Researcher: The target is the response regulator Rcp1 from Sporocytophaga.

Target sequence: MDSLIDSMVKFKNVLLVDDDYVSNFIADHLLTKLDLCENLTFCRNGDEALKYLKSAGDDFPEVIFLDINMPVMDGFEFIETFQRLNLDKKKTRIIIYTSSFSPKDLEVLKNIGFNDFIIKPLTEEKLMNVLKLFSTN

Starting nanobody, numbered sequentially along the chain: EVQLVESGGGLVQTGGSLRLSCTASGSISSFFLMGWYRQVPGTQYELVAGIDNGGNTYYEDSVKGRFTISRDNAKNTLYLQMNSLKPEDTGMYYCAGQSYVVTKRSWGQGTQVTVSS

Predicted starting complex, target first:
Amino acid sequence: MDSLIDSMVKFKNVLLVDDDYVSNFIADHLLTKLDLCENLTFCRNGDEALKYLKSAGDDFPEVIFLDINMPVMDGFEFIETFQRLNLDKKKTRIIIYTSSFSPKDLEVLKNIGFNDFIIKPLTEEKLMNVLKLFSTN
Amino acid sequence: EVQLVESGGGLVQTGGSLRLSCTASGSISSFFLMGWYRQVPGTQYELVAGIDNGGNTYYEDSVKGRFTISRDNAKNTLYLQMNSLKPEDTGMYYCAGQSYVVTKRSWGQGTQVTVSS
């Protein structure tokens, strides 16, 4: 088996921002099965996520999985607000996790510096590919 | 803090059935996600079946068609009907509830399911 899993850092807090129940179940399943985080917190939209983050303190997440395909562009508004408010106290990684990208959405994400994304459904392979960027001691 | 207590585990032969129950000390209506997790010896927990507060369900591929999850908010109880059991279904089964915005989920103590060949 891939030895990279054995060397990866287990995250203390991970946040999933998504209102899709299938995606939430799959993420819960994989992150729990692979023992990749101690705590997984769920928010159903960007507004709820921002409120959580402002009050998280020591529970501030190391990784955020963010669905961009939420109504009224909440994912893009979340990103802008997250950066503007300087909430990233732990250099949190935002992974875009969505069912599809329009060519326009993809262009916007790349132009603002986001190149870490997963197209749903989440799989072990996709998760491992993204998390290679966080492995270190 | 809501306490969760599982029951209904036991020893059963291949092809048999068991019904697991998970009774809460308080309301489960605040859990947007409840589920049954199992720990197979030598592995981490895995979600076997889940149900949200709207009644939408999720099943892991290996149990789909054999297991049925349900919740009764009036009785504060979550159920797992397990039919056509196989030896690979052997493990400790845990009930858990998750609320939005809450960092830690509520877990039960587990109930053992053993399926003999």

Modeller: All structures here are computer-generated, and the effects on binding are predicted from them, not measured.

Researcher: Does F32M+G50W hurt or help the nanobody's binding to the target?

Modeller: It is predicted to hurt. In the starting design, our baseline, CDR1 residue F32 rests against target F42, while G50 in CDR2 grazes target F25. The variant has no reliable placement. Tryptophan may crowd the target helix, or methionine may replace an aromatic contact poorly; the pair leaves this open.

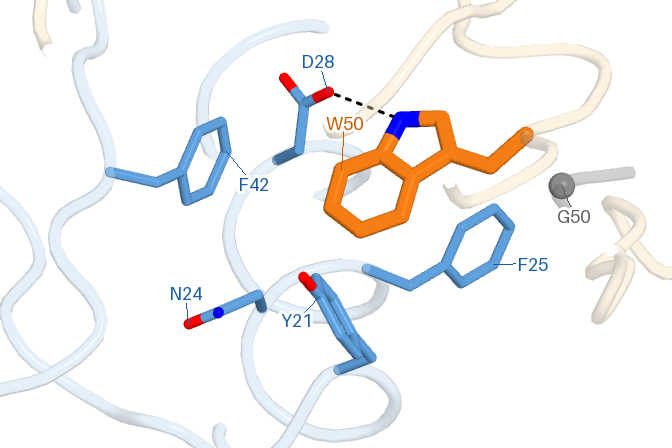
G50W near target Y21, F25 and D28, with the old side chain gray, the new one orange and target residues blue. Each close-up shows one of several predicted models, with close polar atoms joined by dashes; a bond that most other predictions lack is treated as absent in the text.

Researcher: Does N56I+T103L cost us anything in binding?

Modeller: Yes, predicted binding falls. N56 in CDR2 lies against target Y21, and T103 in CDR3 contacts target N39 and hydrogen-bonds to target Y52. Both become purely hydrophobic, and leucine cannot make that bond. That may matter, but the variant's pose is too uncertain to tell.

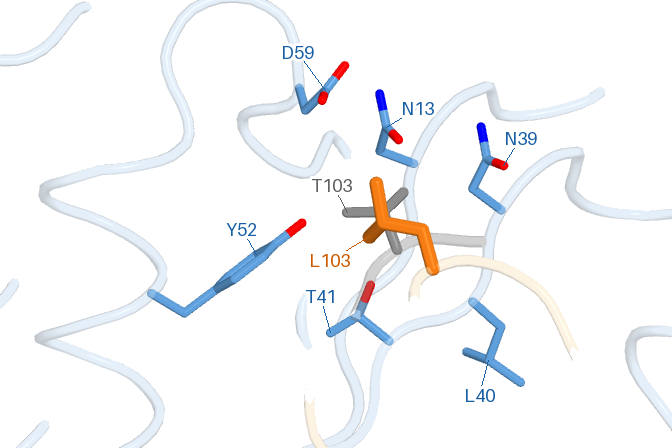
T103L beside target N39, Y52 and D59.

Researcher: Does binding rise after G50S+Y100F?

Modeller: No, it is predicted to fall. Y100 in CDR3 sits against target F42, C43 and R44; phenylalanine keeps its ring but lacks the hydroxyl. Serine adds a small side chain at position 50, near target F25. These modest changes leave no trustworthy pose, and the contacts don't explain why.

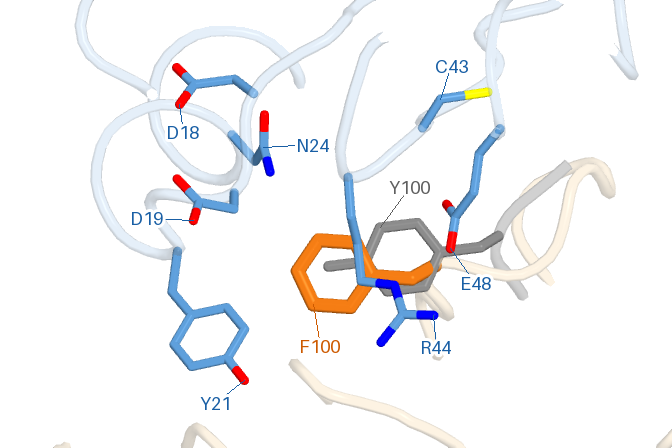
Y100F with target C43, R44 and E48.

Researcher: Is F32L+R105N a help or a hindrance?

Modeller: A hindrance, by prediction. Leucine removes the binder ring that meets target F42. R105 in CDR3 forms a salt bridge with target D28, which a short, neutral asparagine cannot reproduce. Either loss could contribute, and no dependable complex emerges to distinguish them.

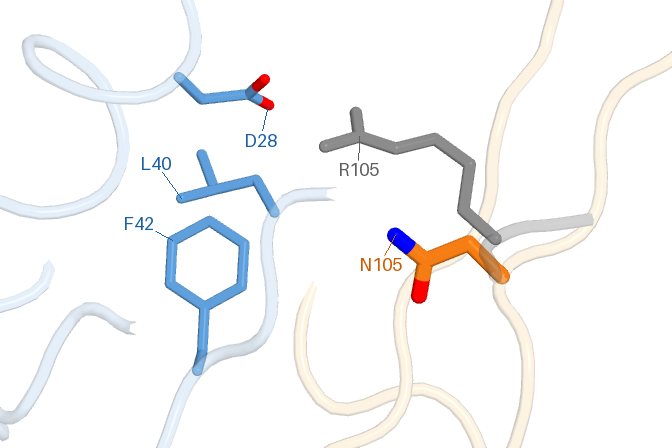
R105N near target D28, L40 and F42, with the variant laid onto the baseline pose.

Researcher: Do we give up any binding with S99V+V102N?

Modeller: No, we gain predicted binding, and this becomes the baseline. Both positions are in CDR3. Residue 99 has no consistent target contact before or after, while 102 goes from brushing target T41 to brushing target K51 and Y52. Binder K104 gains a salt bridge with target D59, and Y100 loses its contact with target R44. The benefit may be indirect, through loop shape, and neither mutation can take the credit alone.

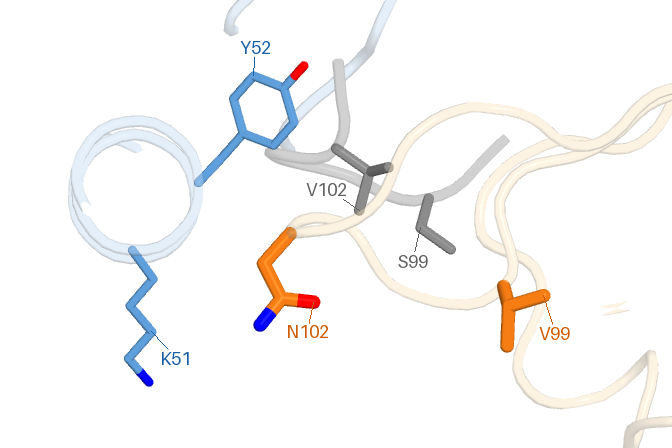
V102N and S99V with target K51 and Y52, the old binder laid onto the new pose.

Researcher: Does binding go up with Y58S+V101A?

Modeller: Yes, it rises in the prediction, so we carry both forward. In CDR2, Y58 contacted target F25, while the smaller serine meets both F25 and Y21. Binder L33 shifts from target F25 and F42 to Y21, and the backbones of G50 and I51 gain hydrogen bonds to that tyrosine.

In CDR3, V101 lay against target C43 and E48. Alanine contacts target E48 and Y52 and forms a backbone-to-backbone hydrogen bond with F42, as valine did in the starting design. Smaller side chains may let both loops settle closer, though their contributions aren't separated.

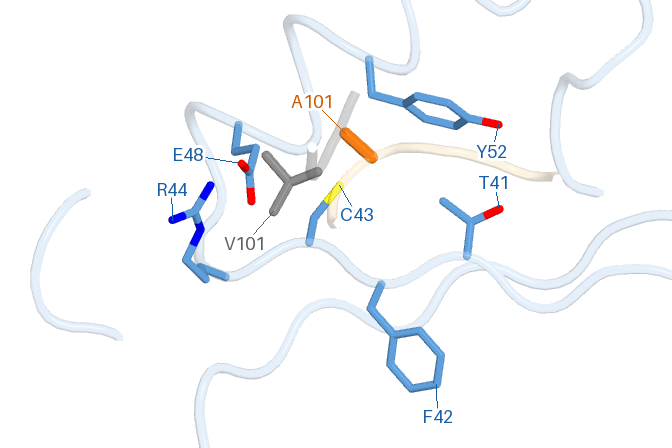
V101A among target F42, C43, E48 and Y52.

Researcher: Does Q98Y help or hurt?

Modeller: It hurts predicted binding badly. Q98 in CDR3 hydrogen-bonds to the backbone of target L40 and leans on F42. With tyrosine, the nanobody has no convincing position on the target. Since this mutation comes alone, the loss is its own: a slim, flexible amide probably suits this strand better than a bulky ring.

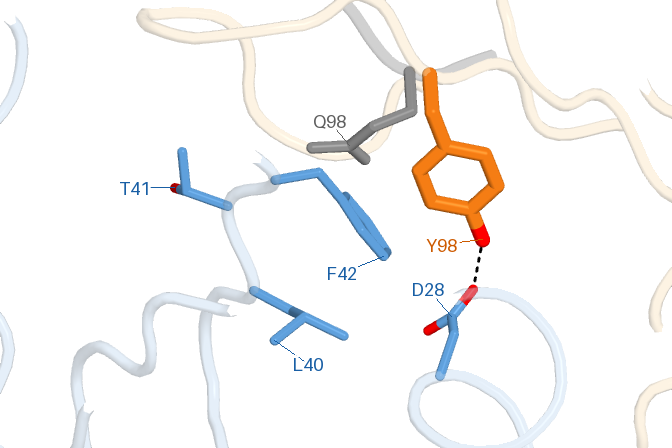
Q98Y beside target L40, T41 and F42.

Researcher: Is there a binding cost to Y100L+R105K?

Modeller: Yes, the model shows a loss. Lysine keeps the salt bridge to target D28, but leucine holds none of Y100's contacts with target F42, C43 and R44. Binder N56 and S58 also leave target Y21, and Q98 moves its hydrogen bond from the backbone of target L40 to that of F42. The missing ring is the likelier cause, although lysine isn't cleared.

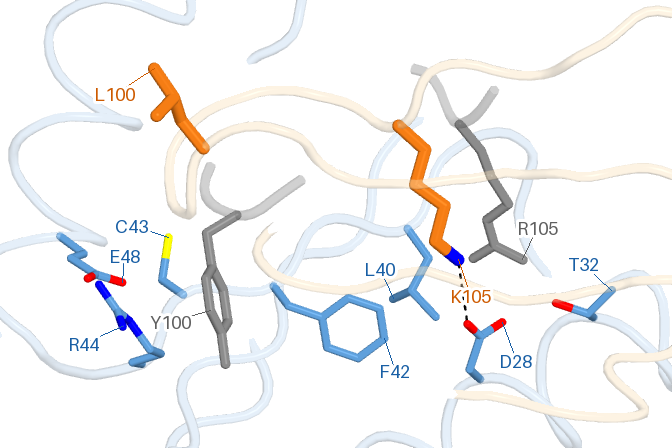
R105K and Y100L with target D28, F42, C43 and R44.

Researcher: Does Y59L+T103N raise binding?

Modeller: No, predicted binding drops sharply. Y59 in CDR2 only skims target F25, while T103 now rests against target Y52 and D59. The variant's placement is unresolved. Asparagine may fit less well than compact threonine, or Y59 may support the binder's own loop.

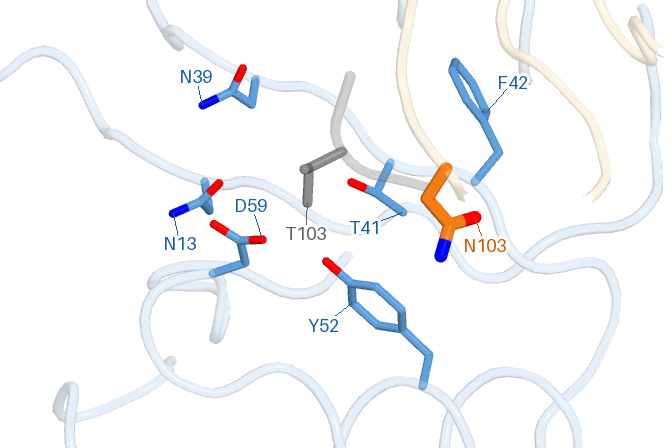
T103N near target N39, Y52 and D59, with the variant laid onto the baseline pose.

Researcher: Which way does G50Y+I51V move binding?

Modeller: Far down, according to the prediction. Both CDR2 residues hydrogen-bond to target Y21 through their backbones, and the variant yields no credible pose. Valine is a conservative trim, whereas tyrosine puts a ring where there was no side chain. I suspect crowding at 50, but this pair cannot establish it.

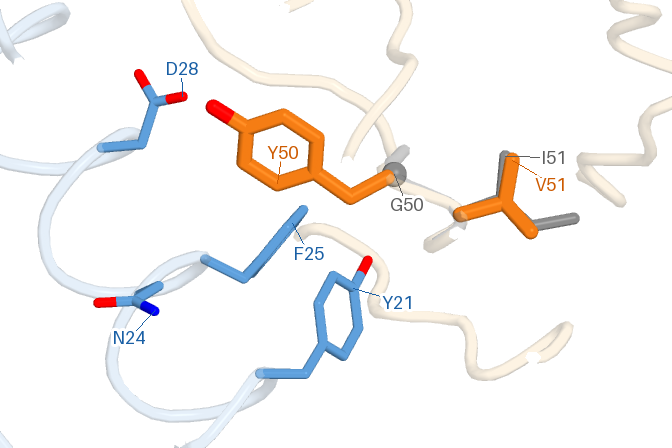
G50Y and I51V near target Y21, N24 and F25, with the variant laid onto the baseline pose.

Researcher: Does S58Y+Y100L cost us binding?

Modeller: Yes, binding is expected to weaken. The restored tyrosine at 58 contacts target F25 but not Y21, and binder L33 and G50 lose Y21 too. L100 reaches target E48 in place of F42, C43 and R44. This fits a preference for a small residue at 58, but Y100L also appeared in an earlier losing pair and could account for the drop.

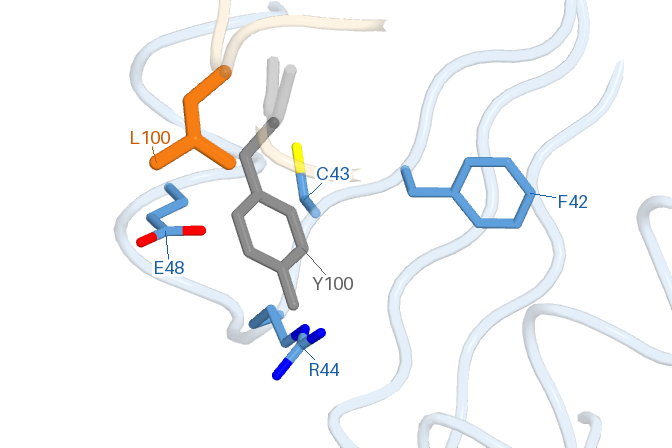
Y100L with target F42, C43, R44 and E48.

Researcher: Does binding increase after G50P+S58P?

Modeller: No, it falls steeply in the model. P50 lies against target F25 but lacks glycine's hydrogen bond to Y21. P58 keeps neither of serine's contacts with those two rings, and binder L33 also leaves Y21. Proline restricts the backbone and has no amide hydrogen, so these changes plausibly distort the strands flanking the CDR2 turn.

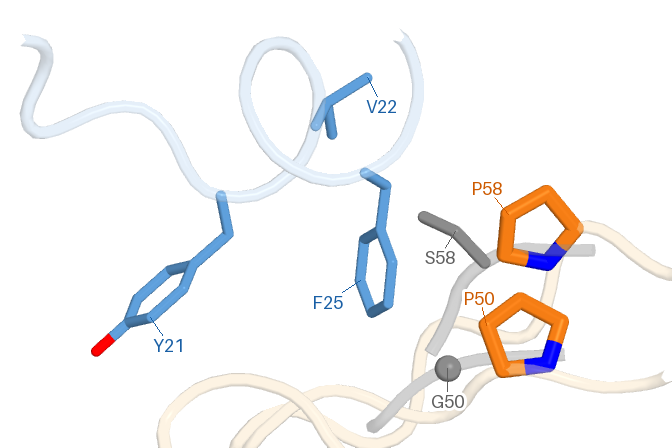
S58P and G50P facing target Y21, V22 and F25.

Researcher: Does F32I+T57V hurt or help?

Modeller: It hurts predicted binding. Isoleucine only grazes target F42, where phenylalanine sat against it. Position 57 in CDR2 stays at the fringe of target Y21 either way. Binder Y100 also loses target F42, although L33 gains it, and G50 loses its bond to target Y21. Every replacement of F32 so far has been in a losing pair, which suggests, without proving, that its ring matters.

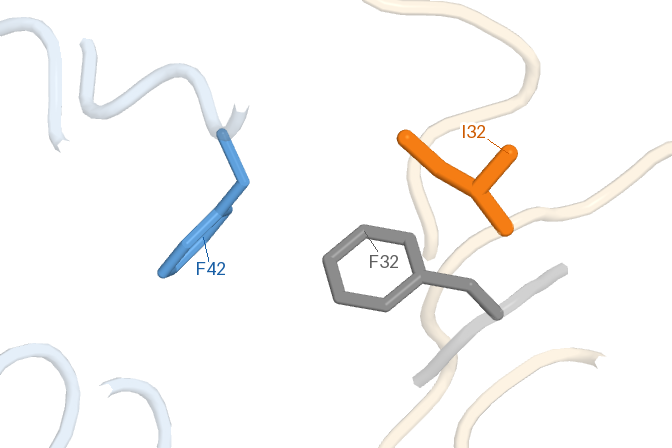
F32I next to target F42.

Researcher: Do we lose binding with G50E+A101V?

Modeller: Yes, the predicted loss is large, and the binding arrangement becomes uncertain. G50 had bonded to target Y21, and A101 to the backbone of target F42 while contacting E48 and Y52. Valine at 101 was compatible with earlier baselines, so glutamate is the stronger suspect. It brings bulk and negative charge near the target's aromatic residues and acidic D28.

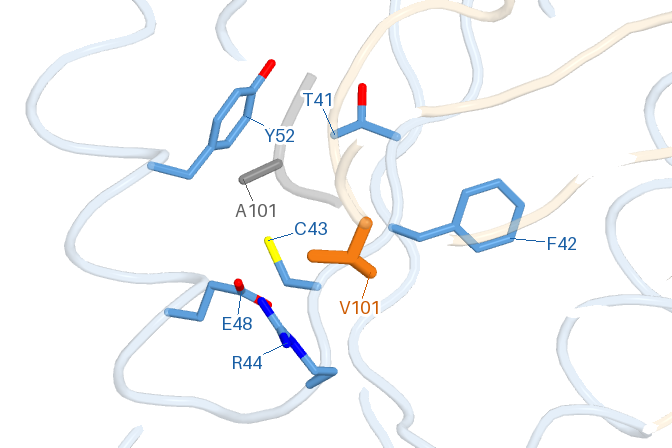
A101V near target F42, E48 and Y52, with the variant laid onto the baseline pose.

Researcher: Does binding rise with K104G?

Modeller: Yes, it is predicted to rise, giving a new baseline. By now K104 in CDR3 has no lasting target contact, despite its earlier salt bridge. Glycine just brushes target N39 and T41. Its neighbour T103 gains contact with target N39 and trades packing against target Y52 for a hydrogen bond. Binder L33 regains target F42, while Y100 loses target C43. Glycine's flexibility probably lets the loop position T103 better.

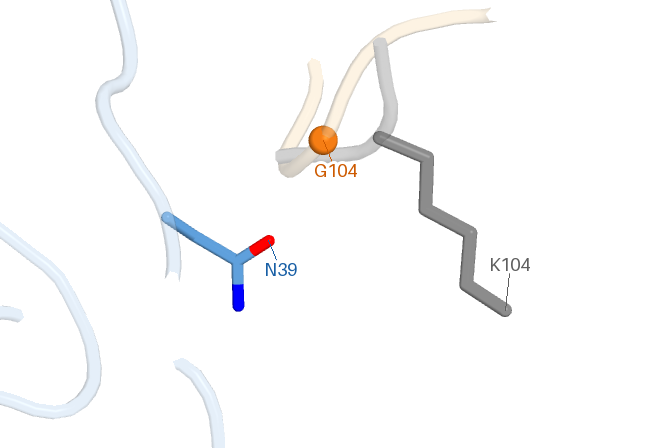
K104G near target N39.

Researcher: Does G50Y on its own help or hurt?

Modeller: It hurts greatly in the prediction. The tyrosine contacts target F25 and D28 and even hydrogen-bonds to D28. But the backbone bonds from binder 50 and 51 to target Y21 disappear, as does L33's contact with target F42. The ring seems to displace a close fit worth more than its new contacts.

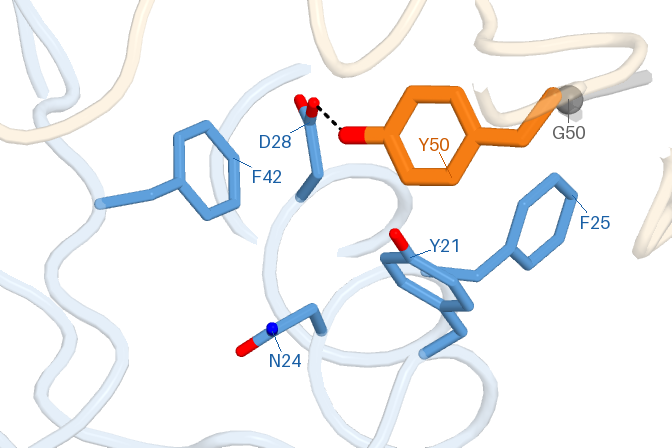
G50Y among target Y21, F25, D28 and F42.

Researcher: Does D52F+Y100Q come at a cost to binding?

Modeller: Yes, a heavy predicted cost. Binder D52 in CDR2 rests against target Y21, and phenylalanine extends that contact to N24 and F25. However, binder L33, G50 and I51 all lose their hold on target Y21. Q100 also drops tyrosine's contacts with target F42 and R44. Crowding in CDR2 and the lost CDR3 ring could both contribute.

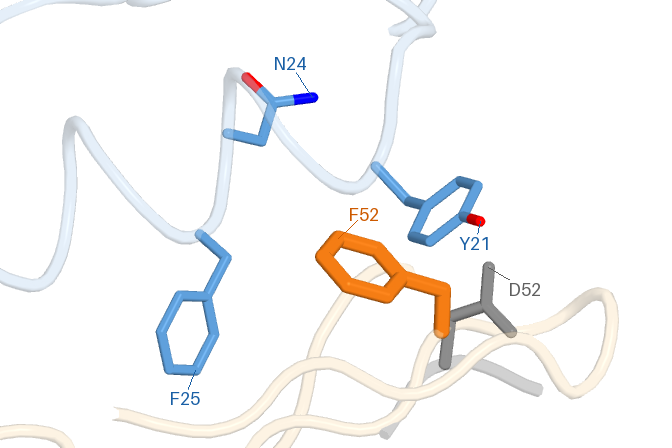
D52F against target Y21, N24 and F25.

Researcher: Which design comes out best overall?

Modeller: The one carrying Y58S+S99V+V101A+V102N+K104G. Its predicted binding is far better than the starting design's, and its interface is modelled with confidence.

Final sequence: EVQLVESGGGLVQTGGSLRLSCTASGSISSFFLMGWYRQVPGTQYELVAGIDNGGNTSYEDSVKGRFTISRDNAKNTLYLQMNSLKPEDTGMYYCAGQVYANTGRSWGQGTQVTVSS

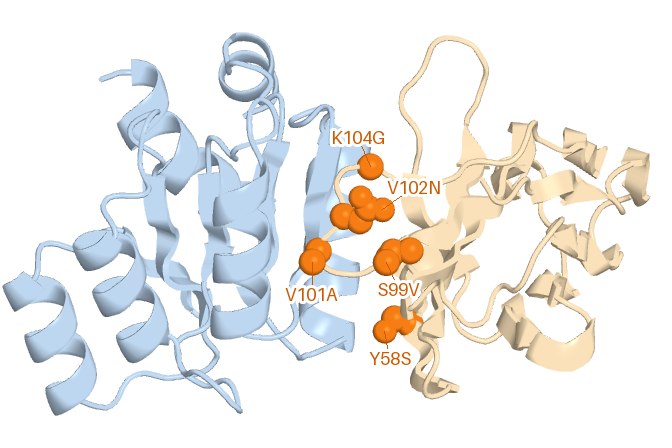
The whole final complex, with the target pale blue, the binder pale orange and side chains that differ from the start as orange spheres.

Researcher: What does this target want from a binder?

Modeller: The predictions favor a close fit against both its helix and its strand. Around helical Y21 and F25, they favor binder G50 and a small residue such as serine at 58, with L33, D52 and N56 surrounding the target tyrosine and the backbone at 50 and 51 bonding to it.

Further along that helix, target D28 takes a hydrogen bond from framework Y37 and a salt bridge from a positive residue at binder 105. Framework L47 covers target F25, D28 and H29. Y37 and L47 were never varied, so their importance is inferred from contacts alone.

Along the strand, the predictions favor Q98 bonding to the backbone of target L40, Y100 against target F42 and R44, and a small A101 pairing with F42's backbone. T103 supplies a compact hydroxyl near target Y52 and D59, apparently helped by flexible G104. Keeping the ring at binder 32 also looks prudent.

The clearest things to avoid are tyrosines at binder 50 and 98, each strongly unfavorable alone. Evidence from pairs also argues against other side chains at 50, prolines in CDR2, bulk at 52 and replacing Y100 or T103. Here the predictions reward making room for backbone hydrogen bonds more than adding large side chains.